# A nanobody on the helical face of Pcc1

The nanobody covered a largely helical face of transcription factor Pcc1 from Oxymonadida. Leucines and alanines made up much of this surface, with charged and polar residues around them.

Target sequence: MEITCDISVDTKNNEDAVILQRALSVDPDLFPQQSSRLLTTNNNQLLIHFRAISAKNLRVNVSGFMDLLALSLQALALADKMQ

Starting nanobody: QVQLVESGGGLVQAGGSLRLSCAASGRTDSIFIMGWFRQAPGKEREFVAAIGWRDGSTYYADSVKGRFTISRDNAKNTVYLQMNSLKPEDTAVYYCAALEIVYTNGYPNLGVYWGQGTQVTVSS

Predicted complex (target, then binder):
């Protein structure tokens, strides 16, 4: 039984989408049979496909990813500010 | 490469306190954010807390605000998580994460690194 969610995140440019895709694809998921995610890019969009065994599992996985994404965007913004 | 080593986990009774440490080694000059995530048995990993390495800005999940405090020691490349008023639902493996930015030909490259985790168990 599989539940899915697709999220599209617009980035400032194509480079940011690729940076995020590469960095956030590294994930030590201890329970890969319960959930997974696949990141791809399309121009200035980061595309995330989530798979989960339950709605609760999906909500937690999506929420955790969005927190990591937010921190990653803050890191990129901070790096721009210091340049 | 960045290597992260967590310590300080253990068994504690509800209402108690623990202090987690995460020491970063290797190429650490490019770290911008360090933080903590946790994963309880049968659940997905969730965000706990993070600190901006250079500006000291702190970020907390709602479930831990007021109880947990993240801090840093830049000289030791170490981040700490002080966990007070612990509850059984805080039981999890706690993972340290580091986010780095490395510039190549003027373009930033983001790296994300994870530790192996440290077990925190809160008994009622």
């Amino acid at each position: 039984m599989e539940i899915t969610c697709d999220i599209s995140v617009d980035t400032k440019n194509n480079e940011d989408a690729v940076i995020l895709q590469r960095a956030l694809s590294v994930d030590p998921d201890l329970f890969p049979q319960q959930s997974s995610r696949l990141l791809t890019t399309n121009n200035n969009q980061l595309l995330i496909h989530f798979r989960a065994i339950s709605a609760k599992n999906l909500r937690v996985n999506v929420s955790g990813f969005m927190d990591l994404l937010a921190l990653s965007l803050q890191a990129l913004a901070l790096a721009d500010k210091m340049q | 490469q960045v290597q992260l080593v967590e310590s300080g986990g253990g068994l504690v009774q509800a209402g108690g306190s623990l202090r987690l440490s995460c020491a970063a080694s290797g190429r650490t000059d490019s770290i911008f954010i360090m933080g903590w995530f946790r994963q309880a048995p049968g659940k997905e990993r969730e965000f706990v807390a993070a600190i901006g390495w250079r500006d000291g800005s702190t970020y907390y999940a709602d479930s831990v605000k007021g109880r947990f405090t993240i801090s840093r020691d830049n000289a030791k490349n170490t981040v700490y998580l002080q966990m007070n008023s612990l509850k059984p639902e805080d039981t999890a493996v706690y993972y340290c994460a580091a986010l780095e930015i490395v510039y190549t030909n003027g373009y930033p490259n983001l790296g994300v690194y994870w530790g192996q985790g440290t077990q925190v168990t809160v008994s009622s």

All structures and outcomes described here came from model predictions, and none from experiment. Residues were numbered sequentially along each chain, not by an antibody scheme. Each step edited the incumbent, the best nanobody so far, and was compared with it.

## CDR3 and CDR2 against the helices

Step 1, L110F, was strongly disfavored by the calculation. The binder's L110, in CDR3, had packed against target A23 and S72, and with phenylalanine the complex could not be placed reliably. A rigid ring may have been too bulky against these small residues.

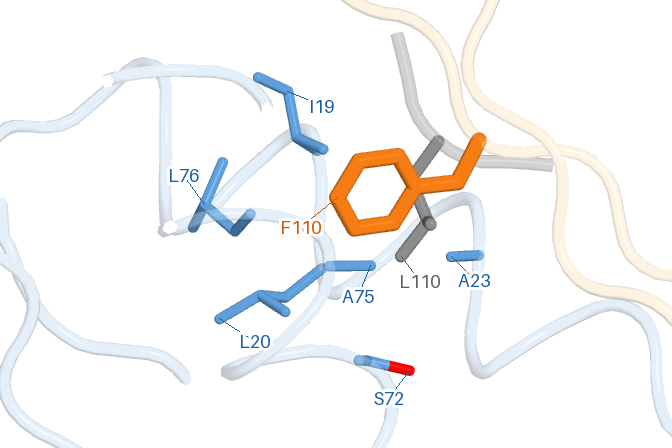
L110F near target A23 and S72, with the old side chain gray, the new one orange and target residues blue. These views use one predicted model apiece and draw its polar contacts as dashes; a bond that most other predictions lack is treated as absent in the text.

Step 2, A50V in CDR2, scored far below the incumbent. The alanine had rested on target L71, as had binder F37 and F47. The variant gave no dependable pose, perhaps because this crowded spot had no room for extra methyl groups.

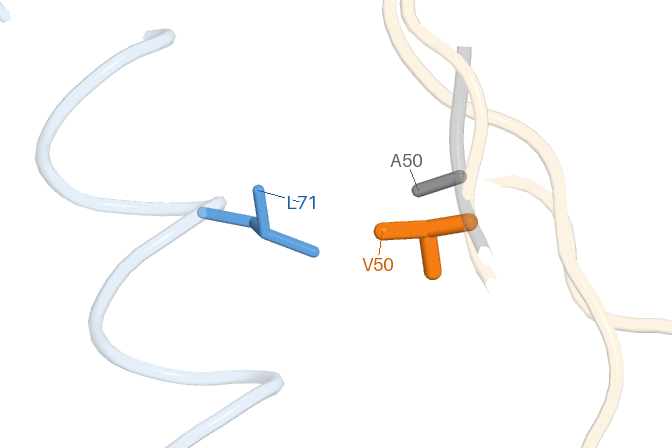
A50V beside target L71.

In step 3, Y103H in CDR3 was predicted to impair binding. The tyrosine had packed on target A79 and Q83 and hydrogen-bonded to the A79 backbone. Histidine, shorter and more polar, may have covered this site less well, although the pose was too uncertain to tell.

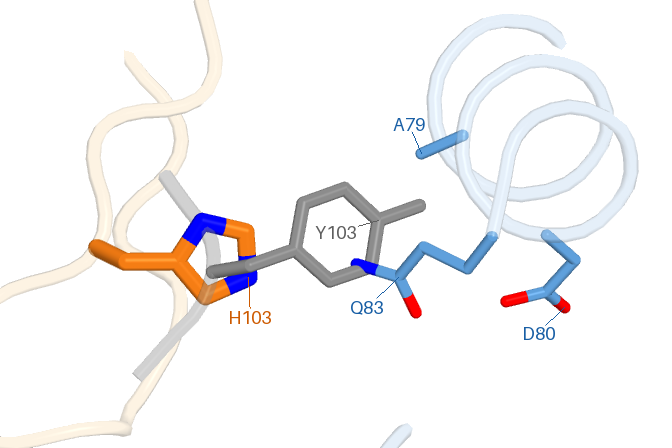
Y103H with target A79, D80 and Q83.

Step 4, L110I, was computed to be unfavorable, though less so than L110F. No reliable pose replaced the leucine's packing on target A23 and S72. Isoleucine has the same volume but branches nearer the backbone, so shape probably mattered as well as size.

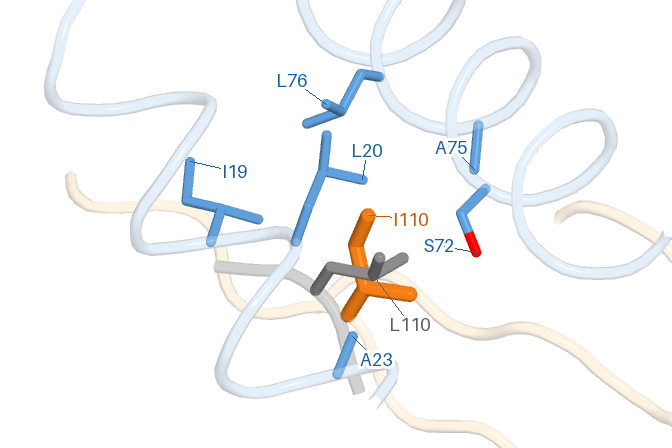
L110I among target I19, A23, S72 and L76.

P108V, step 5, scored below the incumbent. This CDR3 proline had lain against target L76. Valine kept the position hydrophobic, yet the binding mode became uncertain, and the contacts offered no explanation.

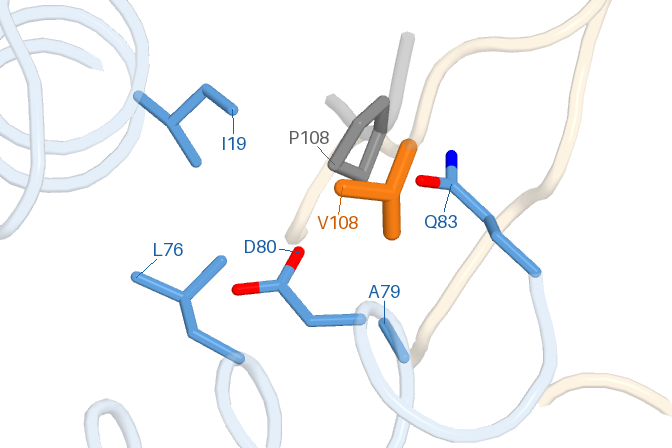
P108V near target I19 and L76.

## Around the target's C-terminal helix

Step 6, F32Y in CDR1, was strongly favored by the calculation and became the incumbent. Tyrosine packed on the same target residues as phenylalanine: A75, L78, A79 and M82. Elsewhere, binder Q39 lost contact with target F31, and binder V112 with target A23. A hydroxyl might suit a partly exposed ring, but no new hydrogen bond appeared, and the contacts did not account for the gain.

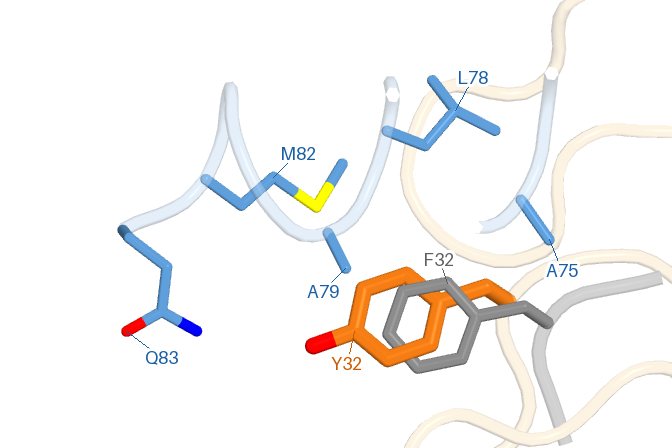
F32Y against target A75, L78, A79 and M82.

Step 7 combined R54I and D55M in CDR2 and was expected to reduce affinity sharply. Binder R54 had packed on target M82, while binder D55 only grazed target L78. Exchanging both charges for hydrophobic groups left no trustworthy pose, and the effects of the edits could not be separated.

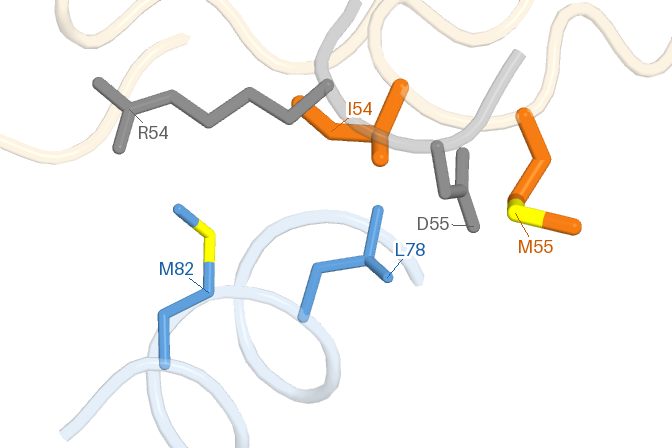
R54I and D55M near target L78 and M82.

In step 8, Y59W in CDR2 together with Y103F scored below the incumbent. Binder W59 packed on target Q74 as the tyrosine had. Binder F103 still touched target A79 and Q83 but lacked the hydroxyl to bond with the A79 backbone. Either that loss or the larger ring at 59 could have contributed.

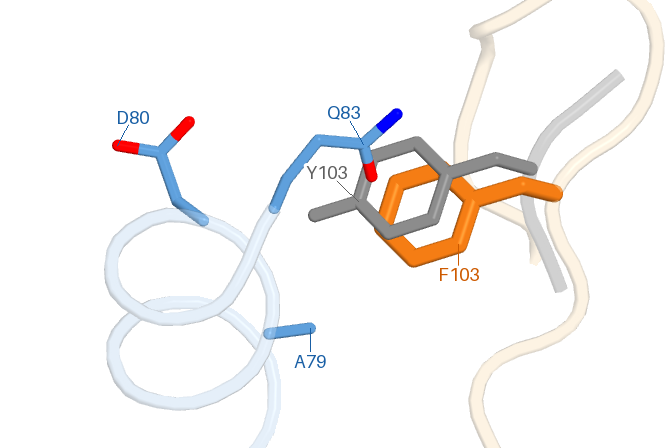
Y103F with target A79, D80 and Q83.

Step 9, Y103D with V112M, was computed to be highly unfavorable. Aspartate removed the ring from target A79 and Q83 and could have brought a negative charge near target D80. Methionine lengthened a CDR3 side chain that had only brushed target L24, L68 and S72. With the pose unresolved, neither edit could be singled out.

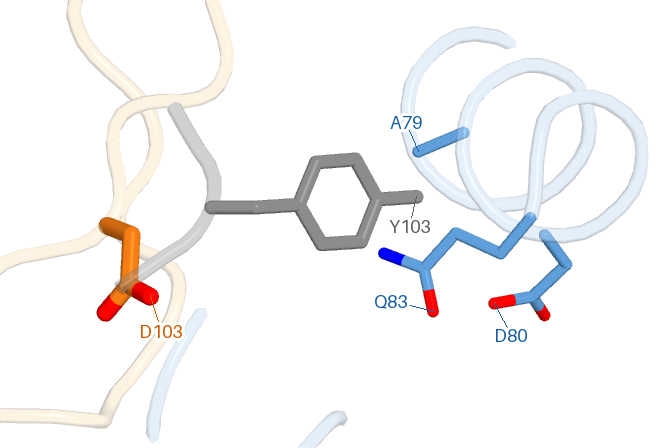
Y103D near target A79, D80 and Q83.

## CDR3 and the acidic rim

Step 10, Y107R in CDR3, scored level with the incumbent and was not kept. Arginine preserved the tyrosine's packing on target E15 and added a salt bridge to it. At an exposed edge, such a pair may barely repay the cost of shedding water.

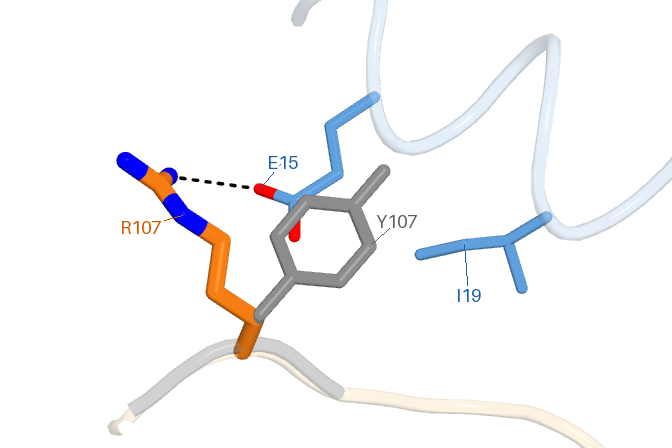
Y107R beside target E15 and I19.

The opposite charge, Y107E in step 11, also left predicted binding about unchanged and was set aside. Glutamate gave up the packing on target E15 and found no lasting partner. Together, these variants suggested that binder position 107 contributed little.

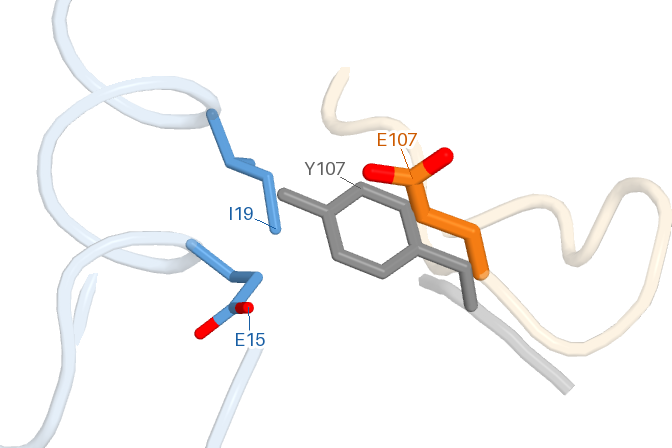
Y107E beside target E15 and I19.

Step 12 paired Y103K with P108I and was heavily disfavored by the calculation. In the incumbent, binder Y103 met target A79 and Q83, and binder P108 met target I19 and L76. The variant had no credible pose. Both positions had already responded poorly to single edits, so either could have been responsible.

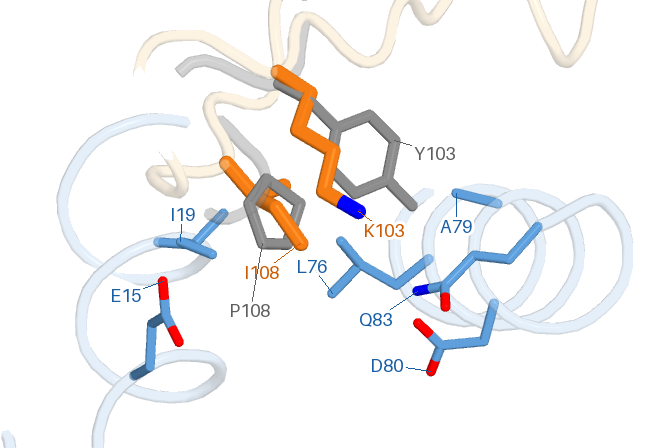
Y103K and P108I with target I19, L76, A79, D80 and Q83.

In step 13, R54N with Y107R was predicted to impair binding severely. Binder N54 still touched target M82, and binder R107 again formed a salt bridge with target E15. In the framework, Q39 and Y95 gained contacts with target F31 and L30, respectively. Because Y107R alone had been neutral, suspicion fell on R54N, although the contacts did not show what arginine had supplied.

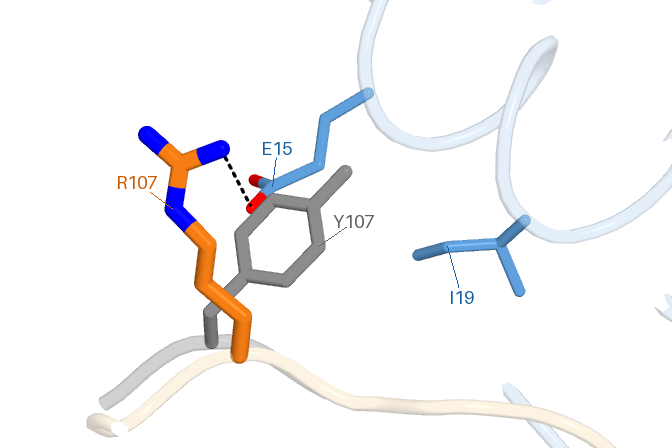
Y107R with target E15 and I19.

## CDR3 across the target helices

Step 14, I101L with Y103V, scored well below the incumbent. Binder I101, in CDR3, had packed on target A75, L76 and A79. Leucine moved its branch point outward, while valine removed the neighboring ring and hydroxyl at 103. The model could not settle on a pose, leaving each edit's share unknown.

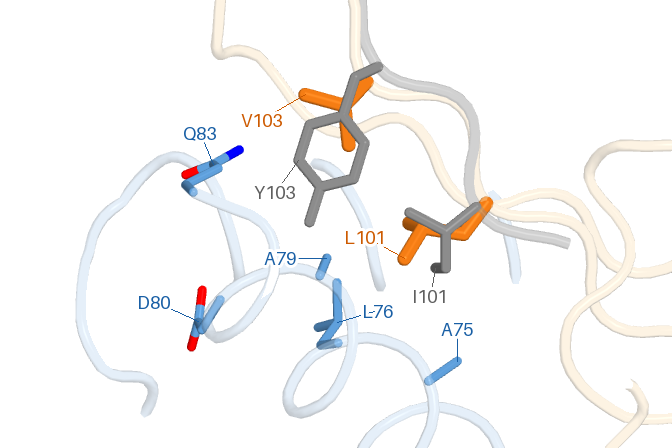
I101L and Y103V along target A75, L76, A79, D80 and Q83.

Step 15, I101V, was expected to enhance affinity and was carried forward. Valine retained the packing on target A75, L76 and A79, and its smaller size may have fitted this stretch of helix more comfortably. Binder Y103 lost its hydrogen bond to the target A79 backbone, so that bond appeared dispensable.

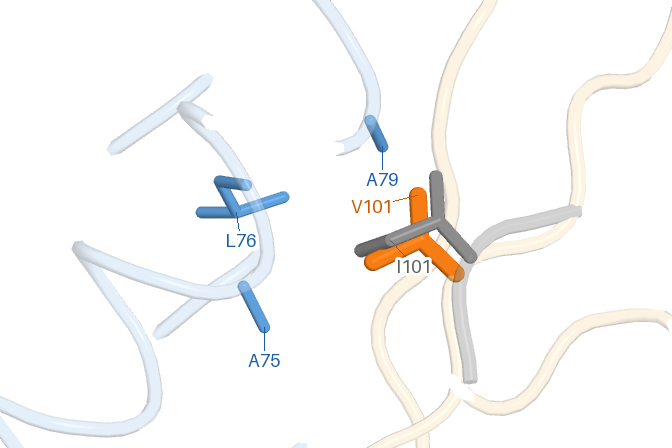
I101V against target A75, L76 and A79.

P108K with V112I, step 16, was computed to be favorable, and both edits entered the incumbent. Proline had by then packed only on target I19. Lysine packed on target E15, I19 and L76, made a backbone hydrogen bond with E15, and formed salt bridges with D16 and D80. Its hydrocarbon stem and charged tip plausibly suited this hydrophobic patch with acidic borders.

Binder I112 packed on target A23 and L68, where valine had made only glancing contact with the helices, and binder Y103 gained a hydrogen bond to target D80. Neither edit was tried alone, so the credit belonged to the pair.

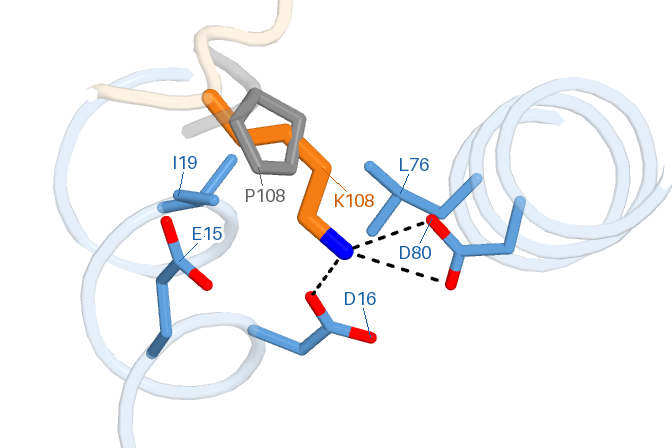
P108K among target E15, D16, I19, L76 and D80.

## Polar positions in CDR1 and CDR3

Step 17, S30N in CDR1, was computed to be neutral and was not adopted. Neither serine nor asparagine held a persistent contact with the target, consistent with a position outside the interface.

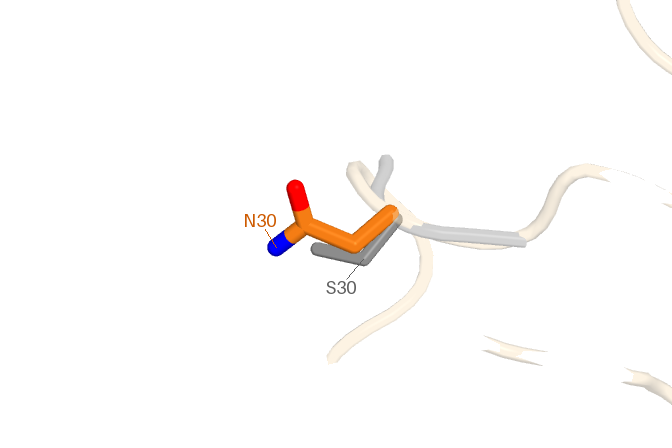
S30N, with no target residue near enough to be drawn.

In step 18, N109S in CDR3 scored about the same as the incumbent, which stayed in place. The asparagine's hydrogen bond to target R22 disappeared, and serine merely skimmed target I19. Water may have replaced that bond at little cost.

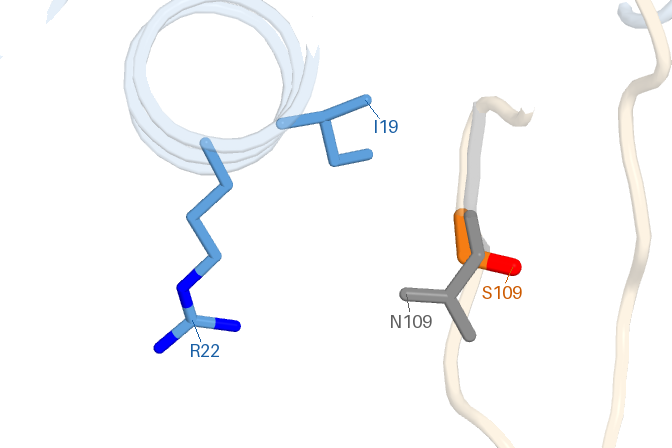
N109S near target I19 and R22.

Step 19, N109G, made no appreciable difference to predicted binding and was not retained. Glycine likewise lost the bond to target R22 and scarcely reached I19, while binder I33 gained packing on target L78. The side chain at 109 seemed to matter little.

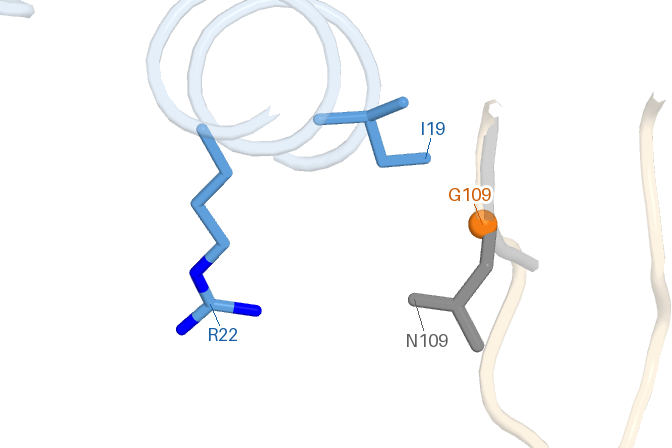
N109G near target I19 and R22.

## What the target asks of a binder

The best design carried F32Y, I101V, P108K and V112I. It scored far above the starting nanobody, and its interface was predicted with confidence.

Final nanobody: QVQLVESGGGLVQAGGSLRLSCAASGRTDSIYIMGWFRQAPGKEREFVAAIGWRDGSTYYADSVKGRFTISRDNAKNTVYLQMNSLKPEDTAVYYCAALEVVYTNGYKNLGIYWGQGTQVTVSS

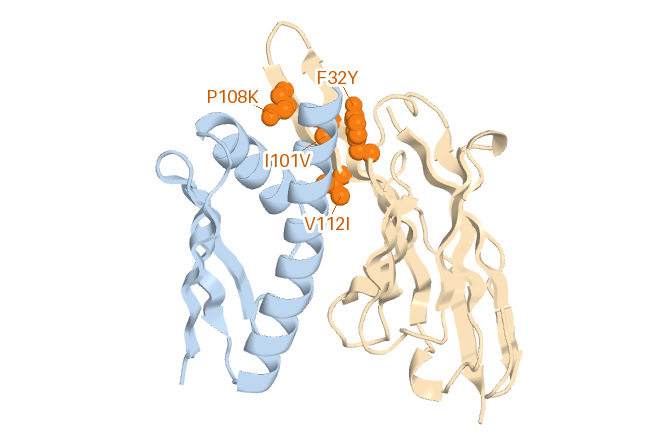
The final complex, with the target pale blue, the binder pale orange and side chains that differ from the start shown as orange spheres.

The predictions favored closely fitted hydrophobic packing on the helices. That meant tyrosine at binder 32 over target A75, L78, A79 and M82, compact valine at 101 against target A75, L76 and A79, leucine at 110 against target A23 and S72, and alanine at 50 against target L71. Binder I33, F37, F47 and L99 also packed on L71, and binder R45 formed a salt bridge with target D27, but these positions were never varied.

Toward the edges, the predictions favored keeping binder Y103 by target D80 and Q83, and probably binder R54 on target M82. Lysine at 108, reaching target D16 and D80, was favored jointly with isoleucine at 112 on target A23 and L68.

The calculations argued against added bulk or altered branching at binder 50 and 110, against valine at 108, and against replacing Y103, although only histidine was tried there alone. The edits tried at 30, 107 and 109 made little predicted difference, even when they added a salt bridge or removed a hydrogen bond.